Side-chain substitutions in a nanobody against a DUF86 protein

The target is a DUF86 domain-containing protein from Chloroflexota.

Target sequence: MSRSAQQMLSPSDATRLHHIQEAIDLITQYVDDMELADFLLDRKTQLSVERLLEIIGEAARHLSLEIKTEHPDIPWRQIIDLRNVVSHEYFRVRPELI

Starting nanobody, numbered sequentially along the chain: QVQLQESGGGTVQPGGSLKLSCSAAPELYSRLAIVGWFRQAPGQEREFVAGIRTSSGRAYYADSVKGRFTISRDNAMNAVYLQMNSVKAEDTAVYYCAASVFSLPIFLEEFFSYWGQGTQVTVSS

Here is the predicted structure of the unmutated complex.
């Protein structure tokens, strides 16, 4: 997640950023050495990743406007809708791989 | 202001090779989690080519370039490279370096906040 830990954060923003980072770490752990073809056949991992993407989006939605305006290089709008963006592109971009 | 600088574009014969470079100032590069290349041919939408996670060096490729292109990074030089081998006429495009501070490898244009101006690659016989 973001490297903006050097800024003074509200306790609620700090908690949400921590949850975002935890979810990212779990997604990375689940798919780190997985080929796309293996991922497409692993329904349990797919569902886990989908839920983690929703968690990231929900936490990002509740981050303060202050923190979001301080980090304009983070694609907040897309992250807030992360599960839907990834799911839509996932089924569209790679349909021919079996 | 240009925050990513591409170089290495040019004209190459089919079957030839070309190496593209992308660099950034150290203070920007140190914050980048994902760096990648997109390309746009005339009359086409911009498409993903290759990406790399700067922390691990894990590489990702579009199916159309797998086995022909290799992406690499040199964090000490604040740079990412795209080695293009066995190039085809279909590889003719403007190549853009793009980067994101978001560490998930999502290769959609809207997730990349930093872009170069593009470098032309022309594959001609």
């Amino acid at each position: 997640m973001s490297r903006s830990a050097q800024q003074m954060l509200s306790p609620s923003d700090a908690t949400r950023l921590h949850h975002i980072q935890e979810a990212i770490d779990l997604i990375t752990q689940y798919v780190d050495d997985m080929e796309l073809a293996d991922f497409l056949l692993d329904r349990k991992t797919q569902l886990s990743v989908e839920r983690l993407l929703e968690i990231i989006g929900e936490a990002a939605r509740h981050l303060s406007l202050e923190i979001k305006t301080e980090h304009p290089d983070i694609p907040w709008r897309q992250i807030i809708d992360l599960r839907n963006v990834v799911s839509h592109e996932y089924f569209r971009v790679r349909p021919e791989l079996i | 202001q240009v925050q990513l600088q591409e170089s290495g574009g040019g004209t190459v014969q089919p079957g030839g090779s070309l190496k593209l470079s992308c660099s950034a100032a150290p203070e920007l590069y140190s914050r980048l989690a994902i760096v990648g290349w997109f390309r746009q041919a005339p009359g086409q939408e911009r498409e993903f080519v290759a990406g790399i996670r700067t922390s691990s060096g894990r590489a990702y490729y579009a199916d159309s370039v797998k086995g022909r292109f290799t992406i690499s990074r040199d964090n000490a030089m604040n740079a990412v490279y795209l080695q293009m081998n066995s190039v085809k006429a279909e590889d003719t495009a403007v190549y853009y370096c793009a980067a994101s501070v978001f560490s998930l490898p999502i290769f959609l244009e809207e997730f990349f906040s930093y872009w170069g101006q593009g470098t032309q690659v022309t594959v001609s016989s």

All structures and binding outcomes here are computed estimates, and none has been measured.

Trial 1. Q: What do F107V and L108S do to the starting binder, the first parent? A: Predicted affinity decreases. In the parent's CDR3, L108 rests against the target's E89, while F107 has no lasting contact. Both side chains shrink, which may cost nonpolar surface, but the variant cannot be placed reliably. The parent stays.

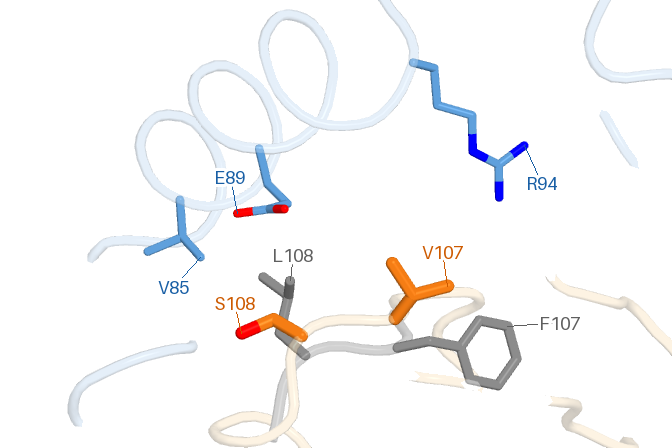
Binder substitutions F107V and L108S are overlaid on the parent's pose near target V85, E89 and R94, with old side chains gray, new ones orange and target residues blue. Here and below, any dashes link polar atoms that lie close in one sampled model; the discussion ignores those that don't recur across predictions.

Trial 2. Q: How does the binder respond to S103T and Y114F, both in CDR3? A: The pair is predicted to be strongly deleterious and is dropped. The parent's S103 only grazes target I24, but Y114 lies against target D73 and hydrogen-bonds to it. Phenylalanine lacks the tyrosine's hydroxyl, a plausible cost, though the variant's binding mode is unresolved.

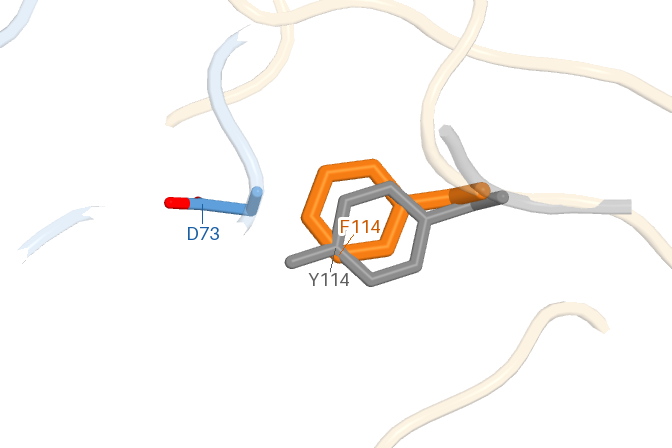
Binder substitution Y114F is shown beside target D73.

Trial 3. Q: What about S30D in CDR1 with Y114L? A: This variant falls far behind in the prediction. Binder S30 has no persistent contact to lose, whereas leucine at 114 offers target D73 neither a ring nor a hydrogen-bond donor. No dependable pose emerges, and the parent stands.

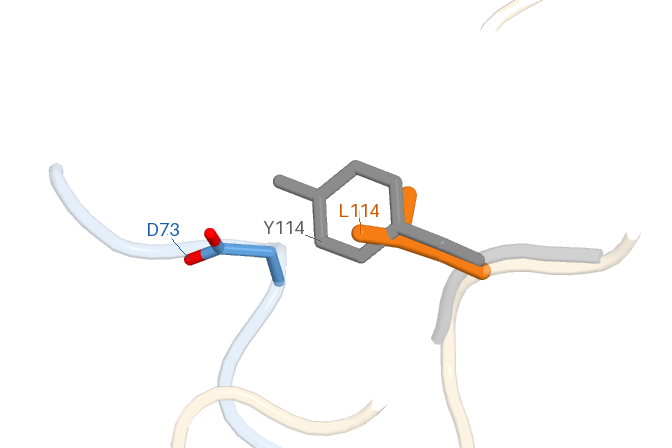
Binder substitution Y114L is overlaid on the parent's pose at target D73.

Trial 4. Q: Suppose S30Q is paired with F111H in CDR3? A: The combination is computed to be highly unfavorable and is discarded. The parent's F111 sits against Q78, L82 and V85 on a target helix. A smaller, more polar histidine probably suits this largely greasy patch less well, but its placement is uncertain and S30Q may contribute.

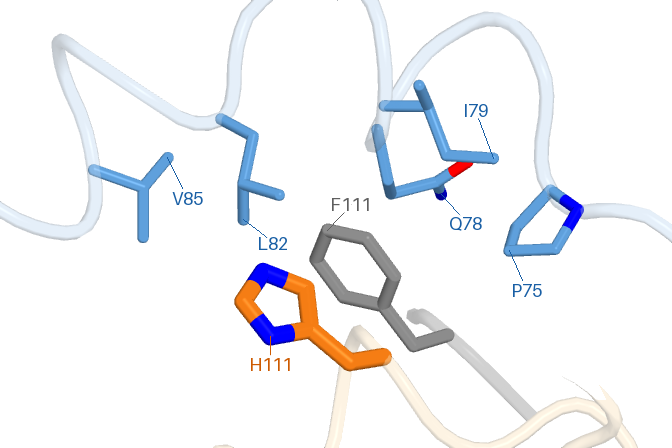
Binder substitution F111H is shown among target P75, Q78, I79, L82 and V85.

Trial 5. Q: What follows from adding two charges, L108K and Y114E? A: Predicted affinity drops steeply, so neither is kept. Lysine might seem a natural partner for target E89, which the parent's L108 touches, but no trustworthy pose shows such a pairing. Glutamate at 114 would meanwhile replace a hydrogen-bond donor with an acid beside target D73.

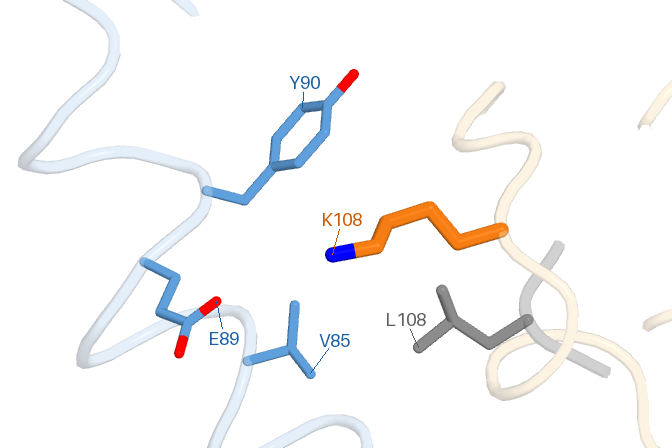
Binder substitution L108K is shown near target V85, E89 and Y90.

Trial 6. Q: And R31E in CDR1 together with Y114K? A: They are predicted to destabilize the complex severely. The parent holds target D73 through both a salt bridge from R31 and the hydrogen bond from Y114. Reversing the charge at 31 likely turns attraction into repulsion, and with no clear pose there is no sign that lysine compensates. The parent remains.

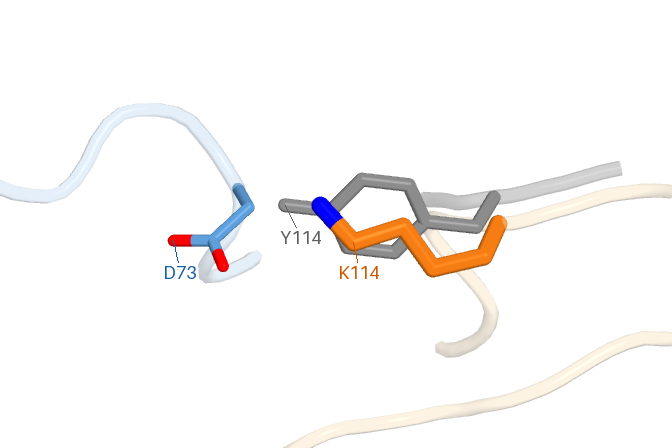
Binder substitution Y114K is shown next to target D73.

Trial 7. Q: How do V101T and Y114F fare in CDR3? A: They come out far behind in the prediction, with no settled pose, and are set aside. The parent's V101 nestles against target D73 and I74, and threonine makes that spot more polar. Every replacement of binder Y114 so far accompanies a large predicted loss, suggesting that the tyrosine matters, although none is tested alone.

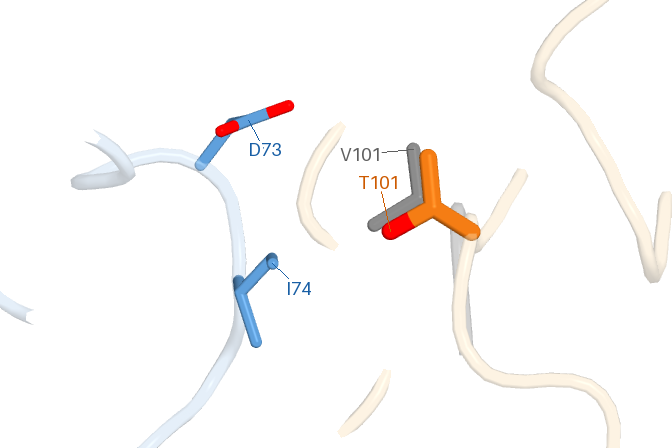
Binder substitution V101T is shown against target D73 and I74.

Trial 8. Q: What happens with F102L and I106F in CDR3? A: Predicted affinity increases, and this variant becomes the parent. Binder I106 only brushes target L82 and V86, whereas F106 settles against I27, L53, V86 and Y90, plausibly filling a hydrophobic hollow between helices. Binder L102 keeps the old contact with target I79 and adds I74 and P75.

The pose also shifts. Binder R58 in CDR2 gains salt bridges to target D32 and D33, binder L104 trades target I27 for L82, and binder F111 leaves target Q78. The gain cannot be assigned to either substitution alone.

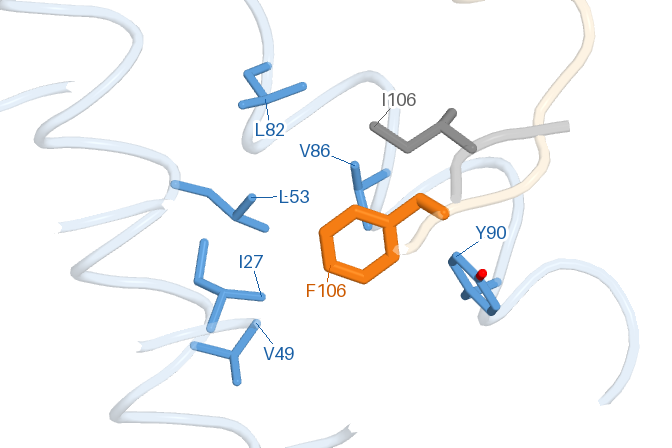
Binder substitution I106F is shown among target I27, V49, L53, L82, V86 and Y90.

Trial 9. Q: Where do R31G and L108Y take this parent? A: The pair is computed to be very unfavorable and is not retained. Glycine cannot form the salt bridge from binder position 31 to target D73. Tyrosine adds bulk where binder L108 meets target E89 and Y90. Either could matter, and the variant's pose is too uncertain to tell.

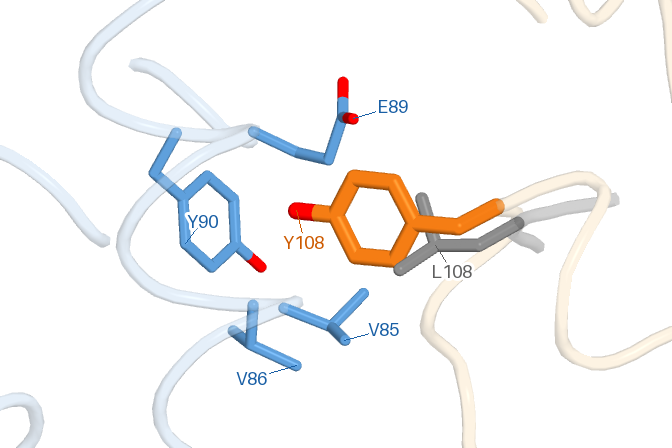
Binder substitution L108Y is shown near target V85, V86, E89 and Y90.

Trial 10. Q: What is the effect of S103W and E110Q in CDR3? A: They are predicted to be strongly beneficial, and both pass into the new parent. Binder S103 only skims target Q21, I24 and T28, while W103 lies against T28 and hydrogen-bonds to it. Binder Q110 preserves the glutamate's contact with target Q78 but removes a negative charge near target E89, presumably easing repulsion.

Elsewhere, binder F111 regains target Q78 and binder L102 loses target P75. Both substitutions make chemical sense, but their shares are not separated.

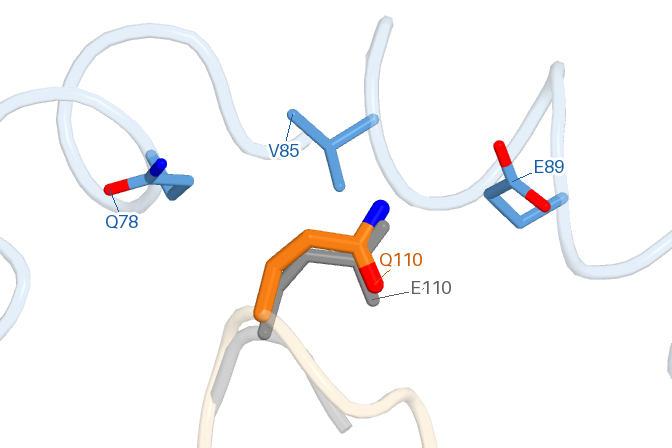
Binder substitution E110Q is shown with target Q78, V85 and E89.

Trial 11. Q: What if CDR3 takes P105L and Q110E? A: Predicted affinity decreases sharply, and the parent is retained. Binder P105 fits against target I27 and V31 and may also hold the loop in shape. Glutamate at 110 brings back the charge that sat near target E89. With two changes and no reliable pose, both explanations remain inferences.

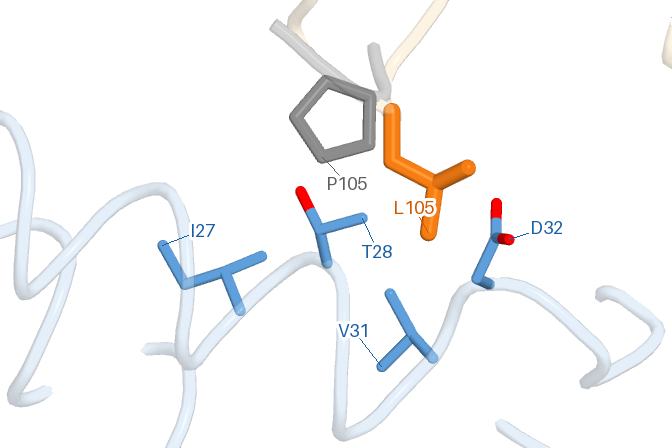
Binder substitution P105L is shown beside target I27, T28, V31 and D32.

Trial 12. Q: How about F107W with S113D in CDR3? A: The variant is predicted to be far less stable as a complex, with no convincing pose, and is dropped. The parent's F107 touches target L97, and S113 tucks against target D73, hydrogen-bonding to its backbone. Aspartate may fit that close approach poorly, and tryptophan may be too bulky at 107.

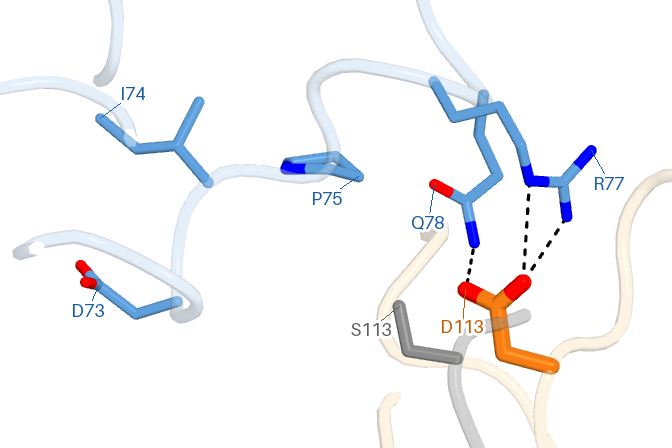
Binder substitution S113D is shown near target D73, I74, P75, R77 and Q78.

Trial 13. Q: What comes of two tyrosines in CDR3, L104Y and F106Y? A: They are computed to be strongly unfavorable and are left out. The parent's L104 contacts target I24, and F106 contacts target I27, L53 and V86. These partners are all nonpolar, so burying hydroxyls among them could be costly, although the prediction cannot position the variant with confidence.

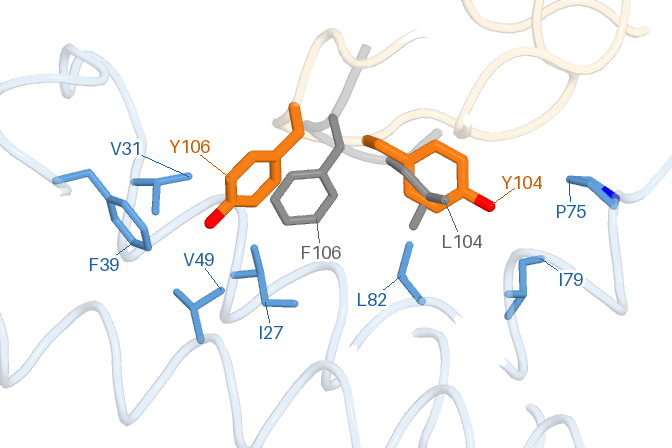
Binder substitutions L104Y and F106Y are shown with target I27, V31, F39, V49, P75, I79 and L82.

Trial 14. Q: What do F107Y and S113H bring? A: They are predicted to be highly deleterious, and the parent stays. The binder adopts a different pose, with position 107 leaving target L97 to touch L36 and hydrogen-bond to its backbone. Binder H113 meets target P75 and Q78, giving up the serine's hold on D73. The new contacts apparently do not make up for the old arrangement.

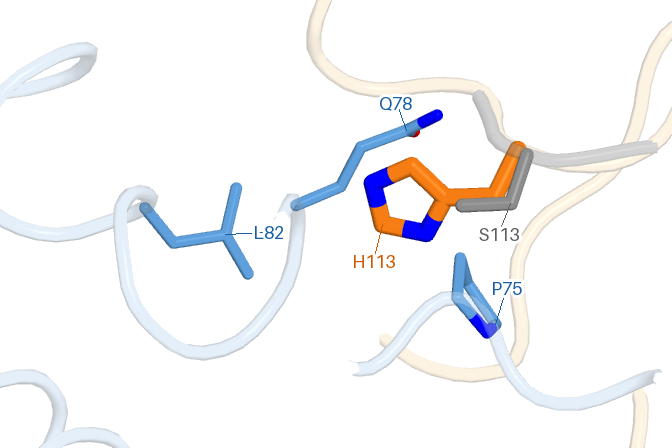
Binder substitution S113H is shown near target P75, Q78 and L82, with the parent overlaid on the variant's pose.

Trial 15. Q: What is the outcome of L108M with S113E? A: A large decrease in affinity is predicted, so neither carries forward. Methionine is a modest change from the leucine beside target E89, while glutamate replaces the serine bonded to target D73. The pose is unresolved, but the results with aspartate, histidine and glutamate all fit a preference for a small side chain at binder position 113.

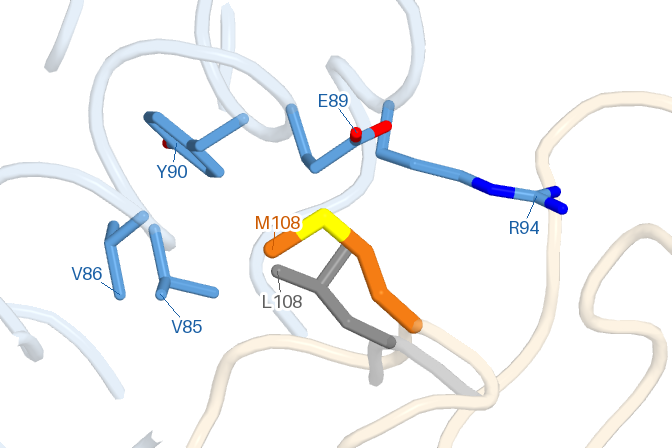
Binder substitution L108M is overlaid on the parent's pose near target V85, V86, E89, Y90 and R94.

Trial 16. Q: And if L108M is paired with V101L? A: This variant lands far behind the parent in the prediction and is not adopted. Binder M108 reaches target V86 and Y90 as well as E89. However, L101 retains target D73 while losing I74, and binder S113 no longer nestles against D73. Leucine may disturb the fit there, though the contacts do not fully explain so large a loss.

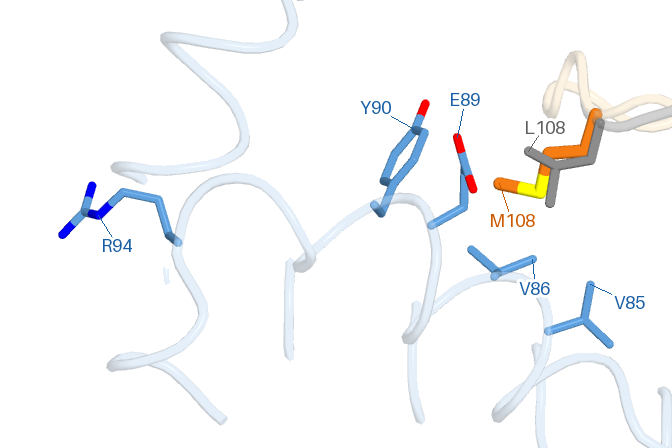
Binder substitution L108M is shown with target V85, V86, E89, Y90 and R94.

The best design comes from trial 10 and carries F102L, S103W, I106F and E110Q. It has a confidently modelled interface and is predicted to bind far better than the start.

Final sequence: QVQLQESGGGTVQPGGSLKLSCSAAPELYSRLAIVGWFRQAPGQEREFVAGIRTSSGRAYYADSVKGRFTISRDNAMNAVYLQMNSVKAEDTAVYYCAASVLWLPFFLEQFFSYWGQGTQVTVSS

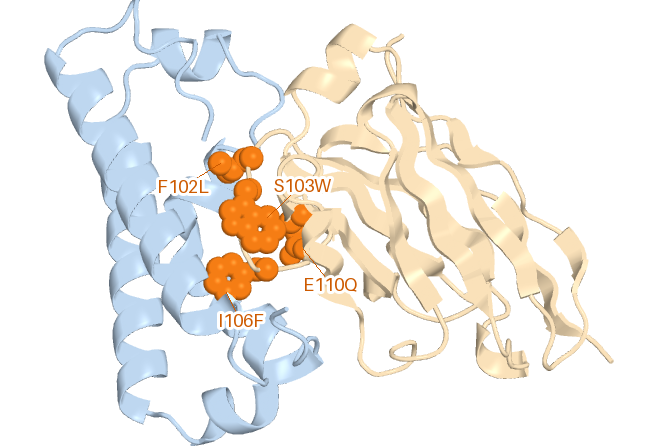
The whole final complex shows the target in pale blue and the binder in pale orange, with side chains that differ from the start as orange spheres.

What does this target want? Since every trial changes two positions, single-residue preferences are inferred. The predictions favor a hydrophobic CDR3 laid across the target's helices. Binder F106 meets target I27, L53 and V86, and binder F111 covers target Q78, I79, L82, V85 and V86, supported by the binder's nonpolar L102, L104, P105, F107 and L108.

Around that core, they favor specific polar partners. Target D73 takes the binder's positive R31, small S113 and hydrogen-bonding Y114, with compact V101 alongside. Target D32 and D33 pair with binder R58, and binder Y60 also bonds to D32. Target T28 suits a large hydrogen-bonding ring at binder position 103, while position 110 favors a neutral amide.

The predictions argue against binder acids near target D73 or E89, polar groups on the core rings, and extra bulk at binder positions 101, 107 and 113. No tested replacement of binder R31, L108 or Y114 appears in a favored variant.